Minibinder substitutions against a glycolipid-binding domain-containing protein

The binder covers a patch of strands and loops on a glycolipid-binding domain-containing protein from Pseudomonadota. This surface mixes acidic side chains and arginines with a small aromatic and aliphatic cluster. The binder is a helical miniprotein of 68 residues.

Target sequence: MQTVASILWRRLDAPGHDACRLERNASAWQLDGAAVFRHESGRIAQLHYRVRCDLHWHTQWGMVRGWLGDSAIELSIARDAHGHWKLNDEAVPDLSHCVDLDLGFTPATNLLQLRRLSLSVGEAADAPAAWVDLDGGGVLSELMQRYERRSESEYAYVAKRFDYEAVLKVTGDGFVSDYPRLWVAET

Starting binder: RVASLLIYRLYRAFRYFLRSAKRGSAEGREAFAFLERRYEELKREGFGGSKEFRALERVRRKAVRAAR

In silico complex, binder last:
């Protein structure tokens, strides 16, 4: 894998940092990152994550490893060619319409969604994602999201499940650089 | 529209604290102290008065009693 871009974030709603690389080879794209932070439950987390997509940005595989408080975190996530999702080798039903993996504890995976959608300015699209919640040791469920590209570097973003609506700013490579109230990129 | 997410997260966190068998541990006390700081921050930012914030206040009061 060759590194294409990297980013460092500071968490805004709690102490924490996250760093991620975007990597590529002849057949795949990959995110490789790590986060250390106080989770919203008040527990300290140390997590390493990796997400692999094909050249069309369709998720193939994801992993999260580390710990959250006293709990070990070990998540292996797979999406097969028919769009069926598994978490730790167990099928997760009703996610076949989701193409993207969203690791809820990091802003890194939004890049994959935006690259797949490839929106022109003025275009909007739904992006239902298989969303990772660390609560309960790891759960994969649907998160409906909507993006509208407002400019070269800005997307209006809606996640109705959480009543969250904001304008995200992105880097030239597509990493989120300003995720209002949640993360900001550091230089 | 970011306030509802922050309120929701803190609400879930207090509920997690209430059901944790380890809430009396050192980790539990540190987690609770963080939740209390976040609660006061949201309150100072003027998010009080909403239906969501009142639900947060109720669960927070239970958590305060459980932490004693």
């Amino acid at each position: 894998m060759q590194t294409v871009a990297s980013i460092l974030w500071r968490r805004l709603d709690a102490p924490g940092h996250d760093a991620c690389r975007l990597e590529r080879n002849a057949s795949a794209w990959q995110l490789d990152g790590a986060a250390v932070f106080r989770h919203e439950s008040g527990r300290i987390a140390q997590l390493h994550y990796r997400v692999r997509c094909d050249l069309h940005w369709h998720t193939q595989w994801g992993m999260v490893r580390g710990w959250l408080g006293d709990s070990a975190i070990e998540l292996s996530i797979a999406r097969d060619a028919h769009g069926h999702w598994k978490l730790n080798d167990e099928a997760v039903p009703d996610l076949s319409h989701c193409v993207d993996l969203d690791l809820g504890f990091t802003p890194a995976t939004n890049l994959l969604q935006l690259r797949r959608l490839s929106l022109s300015v003025g275009e909007a699209a739904d992006a239902p994602a298989a969303w990772v919640d660390l609560d309960g040791g790891g759960v994969l469920s649907e998160l409906m999201q909507r993006y509208e590209r407002r400019s070269e570097s800005e997307y209006a973003y809606v996640a109705k499940r959480f009543d969250y609506e904001a304008v995200l700013k992105v880097t030239g490579d597509g990493f989120v650089s300003d995720y209002p109230r949640l993360w900001v990129a550091e230089t | 529209r970011v306030a509802s997410l922050l309120i929701y997260r803190l609400y879930r966190a207090f509920r997690y604290f209430l059901r944790s068998a380890k809430r009396g541990s050192a980790e539990g006390r540190e987690a609770f102290a963080f939740l209390e700081r976040r609660y006061e921050e949201l309150k100072r930012e003027g998010f009080g008065g909403s239906k969501e914030f009142r639900a947060l206040e109720r669960v927070r009061r239970k958590a305060v009693r459980a932490a004693r």

All structures and binding outcomes here are computed predictions, not measurements. Each step makes substitutions in the binder and is compared with the parent sequence, the best design up to that point.

Incorporating tyrosine in place of Phe34 and methionine in place of Leu35 is predicted to reduce affinity. Phe34 rests against target Ala14, Arg38 and Gly42, and tyrosine loses Ala14, perhaps because its hydroxyl fits poorly there. Position 35 only grazes the target either way. Binder Arg9 also loses its salt bridge to target Glu40.

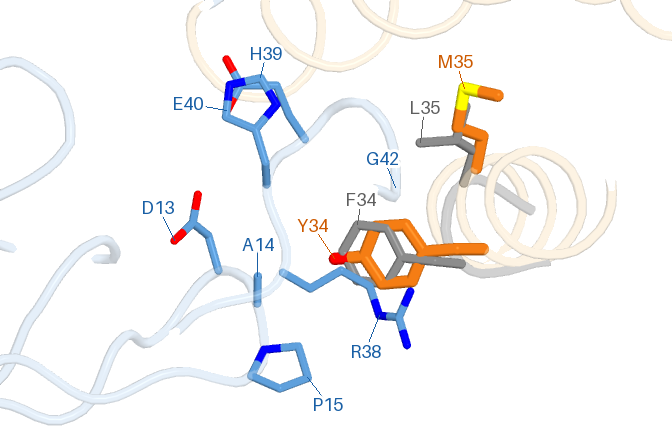
Tyrosine in place of Phe34 and methionine in place of Leu35 near target Ala14, Arg38 and Gly42, with old side chains gray, new ones orange and target residues blue. Only one of the repeated predictions is pictured each time, with dashes for its possible hydrogen bonds; only those that persist from model to model count as bonds in the text.

Phenylalanine in place of Arg12 with tyrosine in place of Glu45 sharply lowers predicted affinity. In the parent sequence, Arg12 forms salt bridges with target Asp133 and Asp135, and Glu45 with target Arg181. Neutral rings cannot replace those charge pairs, a likely cause, although the variant cannot be placed reliably on the target.

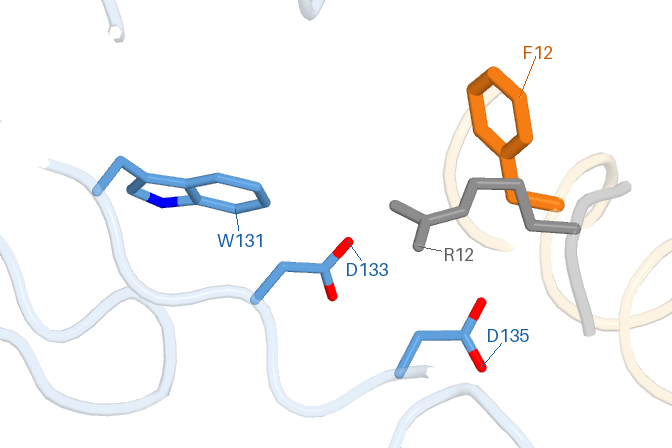
Phenylalanine in place of Arg12, near target Trp131, Asp133 and Asp135.

The predicted binding outcome for tyrosine in place of Leu5 and asparagine in place of Ala31 is a gain. Tyr5 meets the same target residues as leucine (Phe162, Tyr164 and Leu182), and its ring may fill this largely aromatic cluster better. Asn31 keeps the contact with target Gly42 and also reaches Arg43. Either could be responsible, and both enter the parent sequence.

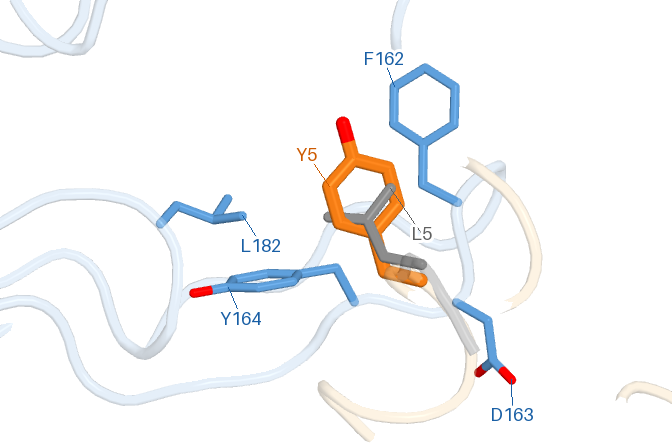
Tyrosine in place of Leu5, near target Phe162, Tyr164 and Leu182.

The modelled effect on binding of glutamate in place of Leu6 and tyrosine in place of Phe34 is a large reduction. Leu6 lies against target Arg181, whereas glutamate finds no lasting partner despite its complementary charge. Tyr34 again loses target Ala14, and binder Tyr5 leaves target Tyr164. Poorer nonpolar packing may explain the drop.

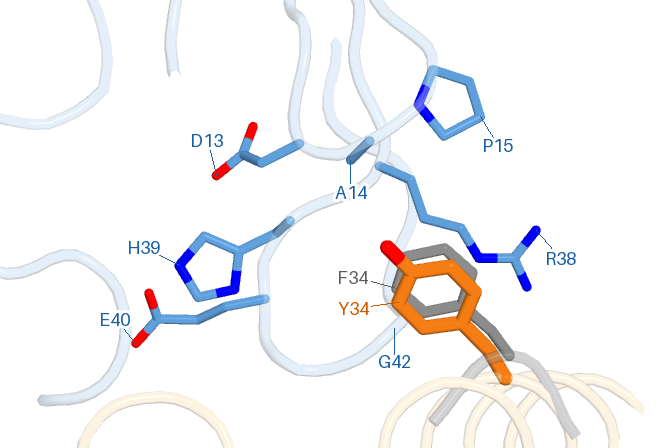
Tyrosine in place of Phe34, near target Ala14, Arg38 and Gly42.

Incorporating methionine in place of both Arg9 and Glu45 is expected to reduce affinity greatly. Met9 still touches target Glu40 but gives up the salt bridges to it and to target Asp13. Met45 only brushes target Arg181, with which glutamate pairs. These sites appear to need charge as well as bulk, though the step does not separate them.

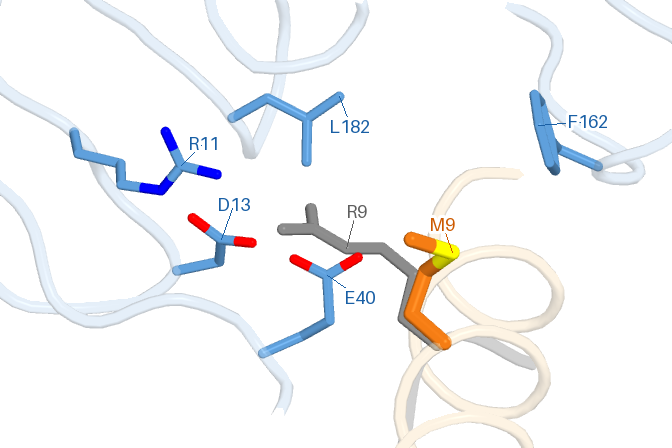
Methionine in place of Arg9, near target Arg11, Asp13 and Glu40.

Serine in place of Arg1 with methionine in place of Leu35 raises predicted affinity. At the binder's N terminus, a salt bridge to target Asp163 gives way to a hydrogen bond between the backbones. Met35 sits against target Ser41 as leucine does, while binder Ala13 and Phe34 gain contact with target Glu40. The binder may be seating more closely, but neither substitution can be credited alone. Both are carried forward.

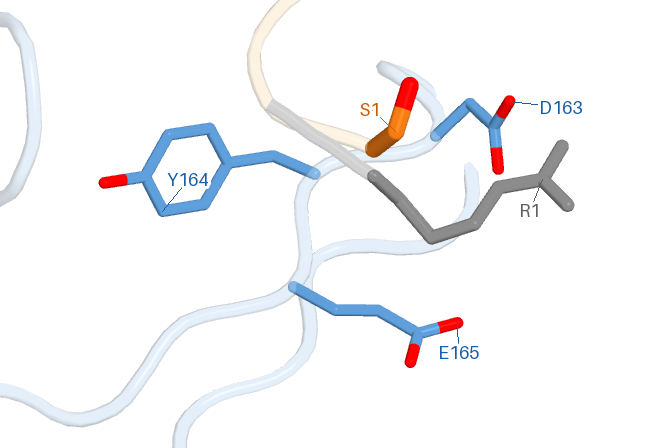
Serine in place of Arg1, near target Asp163, Tyr164 and Glu165.

Against this new parent sequence, the computed binding outcome for lysine in place of Arg12 and tyrosine in place of Phe34 is a loss. Lys12 keeps the salt bridge to target Asp133 but merely touches Asp135. Tyr34 loses target Pro15, again suggesting that the hydroxyl sits awkwardly beside that loop.

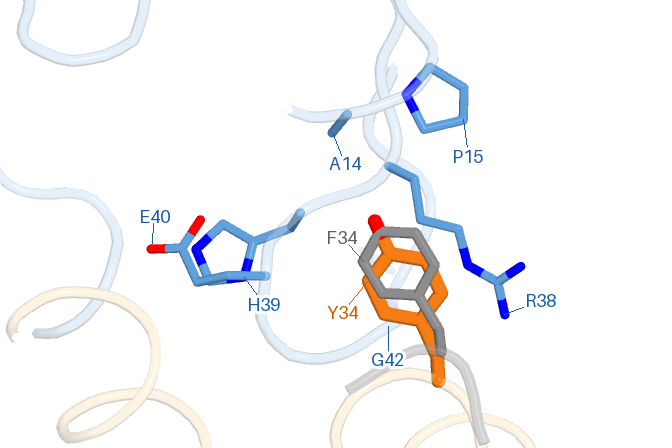
Tyrosine in place of Phe34, near target Pro15, Arg38 and Glu40.

The predicted effect on binding of lysine in place of Arg12 and tyrosine in place of Phe47 is a reduction. Here lysine stays paired with target Asp133 and Asp135. Phe47, in a binder loop, leans on target Arg181, but tyrosine hardly reaches it and binder Leu6 loses it too. Looser packing around that arginine may contribute.

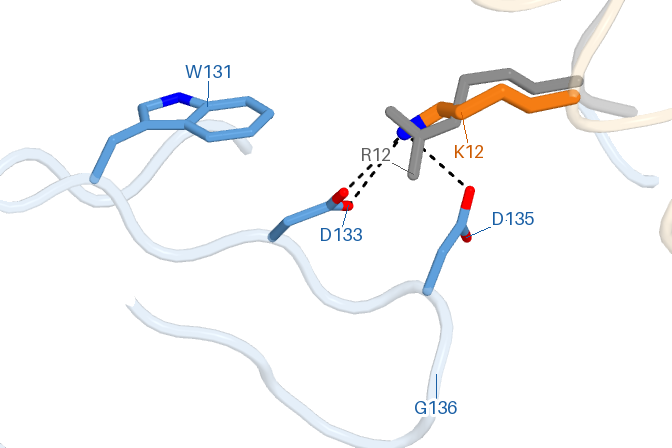
Lysine in place of Arg12, near target Trp131, Asp133 and Asp135.

Incorporating lysine in place of Arg12 and tryptophan in place of Tyr16 is predicted to reduce affinity. Lysine retains the salt bridges, and tryptophan covers target Ser41 and Arg43 as tyrosine does. Apart from binder Glu27 approaching the like-charged target Asp70, the contacts offer little explanation.

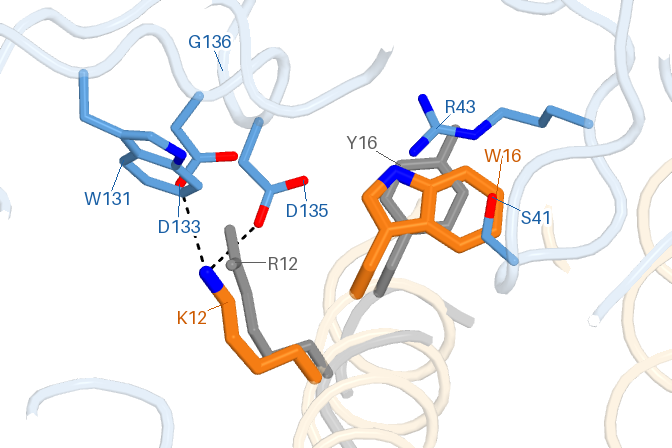
Lysine in place of Arg12 and tryptophan in place of Tyr16, near target Ser41, Arg43, Asp133 and Asp135.

Aspartate in place of Tyr5 with tyrosine in place of Arg9 lowers computed affinity steeply. The model finds no dependable binding position, so the new contacts are unknown. Plausibly, a small charged residue suits the cluster at target Phe162 poorly, while tyrosine cannot form arginine's salt bridges with target Asp13 and Glu40.

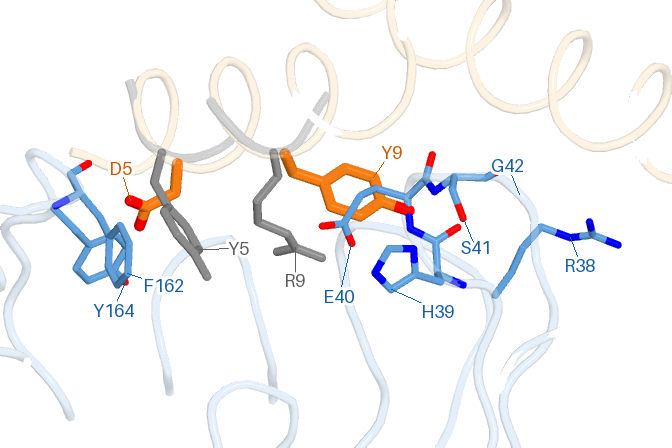
Aspartate in place of Tyr5 and tyrosine in place of Arg9, overlaid on the parent's pose, with target Glu40, Phe162 and Tyr164.

The expected binding outcome for asparagine in place of Ser1 and tyrosine in place of Glu30 is a loss. Asn1 preserves the backbone hydrogen bond to target Asp163, and Tyr30 settles against target Arg38, which glutamate only skims. However, binder Tyr5 parts from target Tyr164 and binder Leu6 from target Arg181, which may outweigh the added packing.

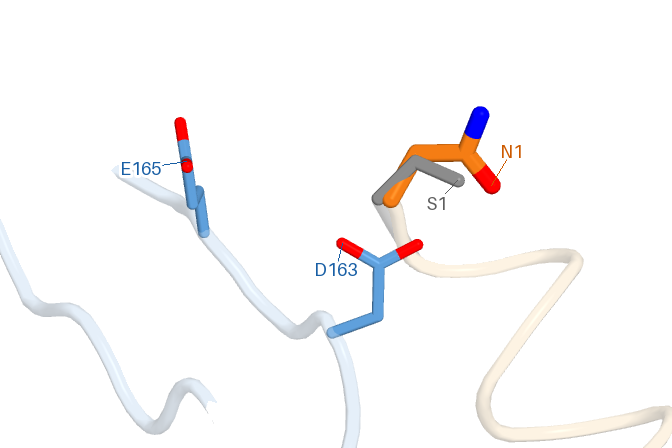
Asparagine in place of Ser1, near target Asp163 and Glu165.

The modelled effect on binding of phenylalanine in place of Tyr5 and lysine in place of Arg12 is a reduction. Both positions keep their target partners, so the contacts do not settle the cause. Every step with Lys12 fares worse, hinting that arginine's broad guanidinium group spans the target aspartates better, but lysine is never tested alone.

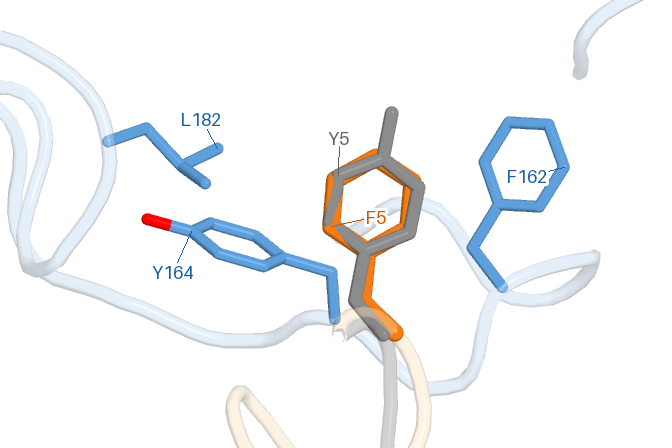
Phenylalanine in place of Tyr5, near target Phe162, Tyr164 and Leu182.

Incorporating glutamine in place of binder Arg38 and tyrosine in place of Phe47 is predicted to leave affinity about the same. Glutamine maintains the hydrogen bond to the backbone of target Asp13, which seems not to require a charged donor. Tyr47 again has little contact with target Arg181, while binder Tyr16 gains a hydrogen bond to target Arg43. The parent sequence is kept.

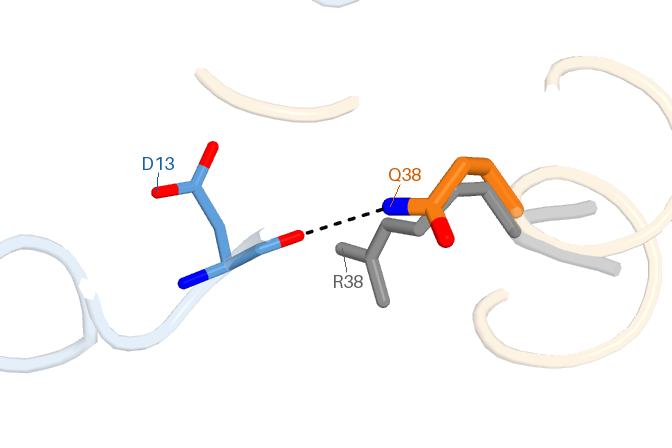
Glutamine in place of binder Arg38, near target Asp13.

Glutamate in place of Tyr16 with tyrosine in place of Glu45 greatly lowers predicted affinity. Glu16 trades ring packing against target Ser41 and Arg43 for a salt bridge to the latter, but it also lies near target Asp135, which may repel it. Tyr45 loses the salt bridge to target Arg181 and finds no stable replacement.

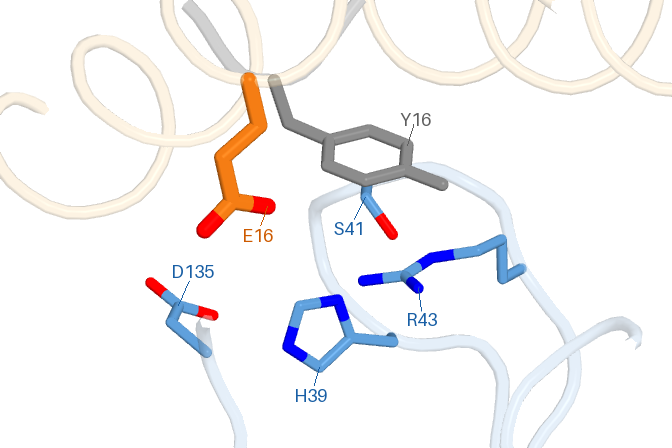
Glutamate in place of Tyr16, near target Ser41, Arg43 and Asp135.

The computed binding outcome for alanine in place of Tyr16 and histidine in place of Lys22 is a loss. Alanine appears too short to reach target Ser41 and Arg43. Histidine, shorter than lysine and mostly neutral, gives up the binder loop's salt bridge to target Asp70. Either loss could matter.

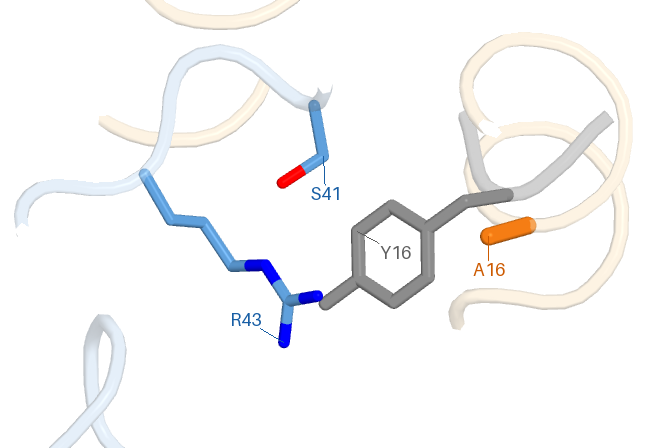
Alanine in place of Tyr16, near target Ser41 and Arg43.

The predicted effect on binding of aspartate in place of Tyr5 and lysine in place of Glu27 is a large reduction. Asp5 keeps target Tyr164 but loses Phe162 and Leu182, and binder Arg9 no longer pairs with target Asp13. Lys27 scarcely meets target Asp70 and forms no salt bridge. Uncovering the nonpolar cluster is a plausible cause, though this step does not isolate it.

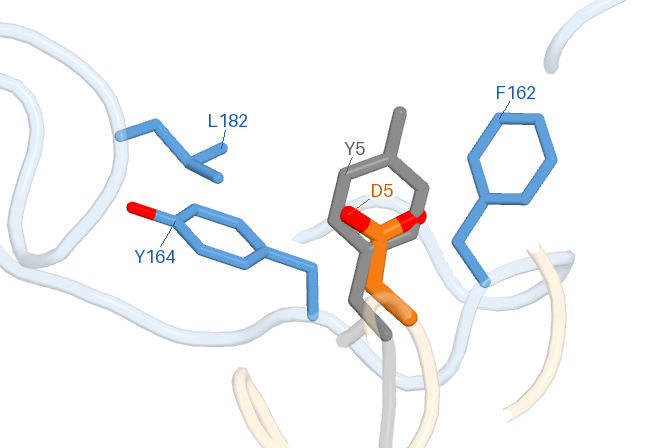
Aspartate in place of Tyr5, near target Phe162, Tyr164 and Leu182.

The best design carries serine in place of Arg1, tyrosine in place of Leu5, asparagine in place of Ala31 and methionine in place of Leu35. It is predicted to bind far better than the starting binder, and its interface is modelled with confidence.

Final binder: SVASYLIYRLYRAFRYFLRSAKRGSAEGRENFAFMERRYEELKREGFGGSKEFRALERVRRKAVRAAR

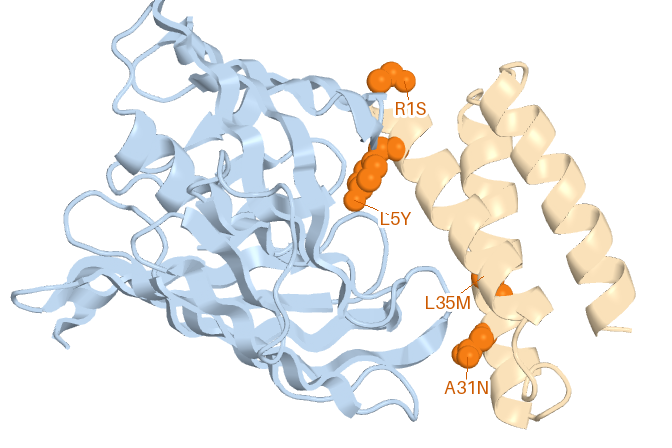
The whole final complex, with the target pale blue, the binder pale orange and side chains that differ from the start as orange spheres.

Since substitutions come in pairs, preferences at single positions are inferences. On the binder's first helix, the predictions favor tyrosine at position 5 against target Phe162, Tyr164 and Leu182, and at 16 against target Ser41 and Arg43. They favor arginine at 9 for target Asp13 and Glu40, and at 12 for target Asp133 and Asp135. On the second helix they favor phenylalanine at 34, beside target Pro15 and Gly42, and glutamate at 45, paired with target Arg181 while binder Leu6 lies alongside. Binder Ser1, Asn31 and Met35 come with the predicted gains, and binder Lys22 supplies a positive partner for target Asp70. The predictions argue against acidic residues at binder positions 5, 6 and 16, neutral ones at 9, 12 and 45, and even the conservative choices of lysine at 12 and tyrosine at 34.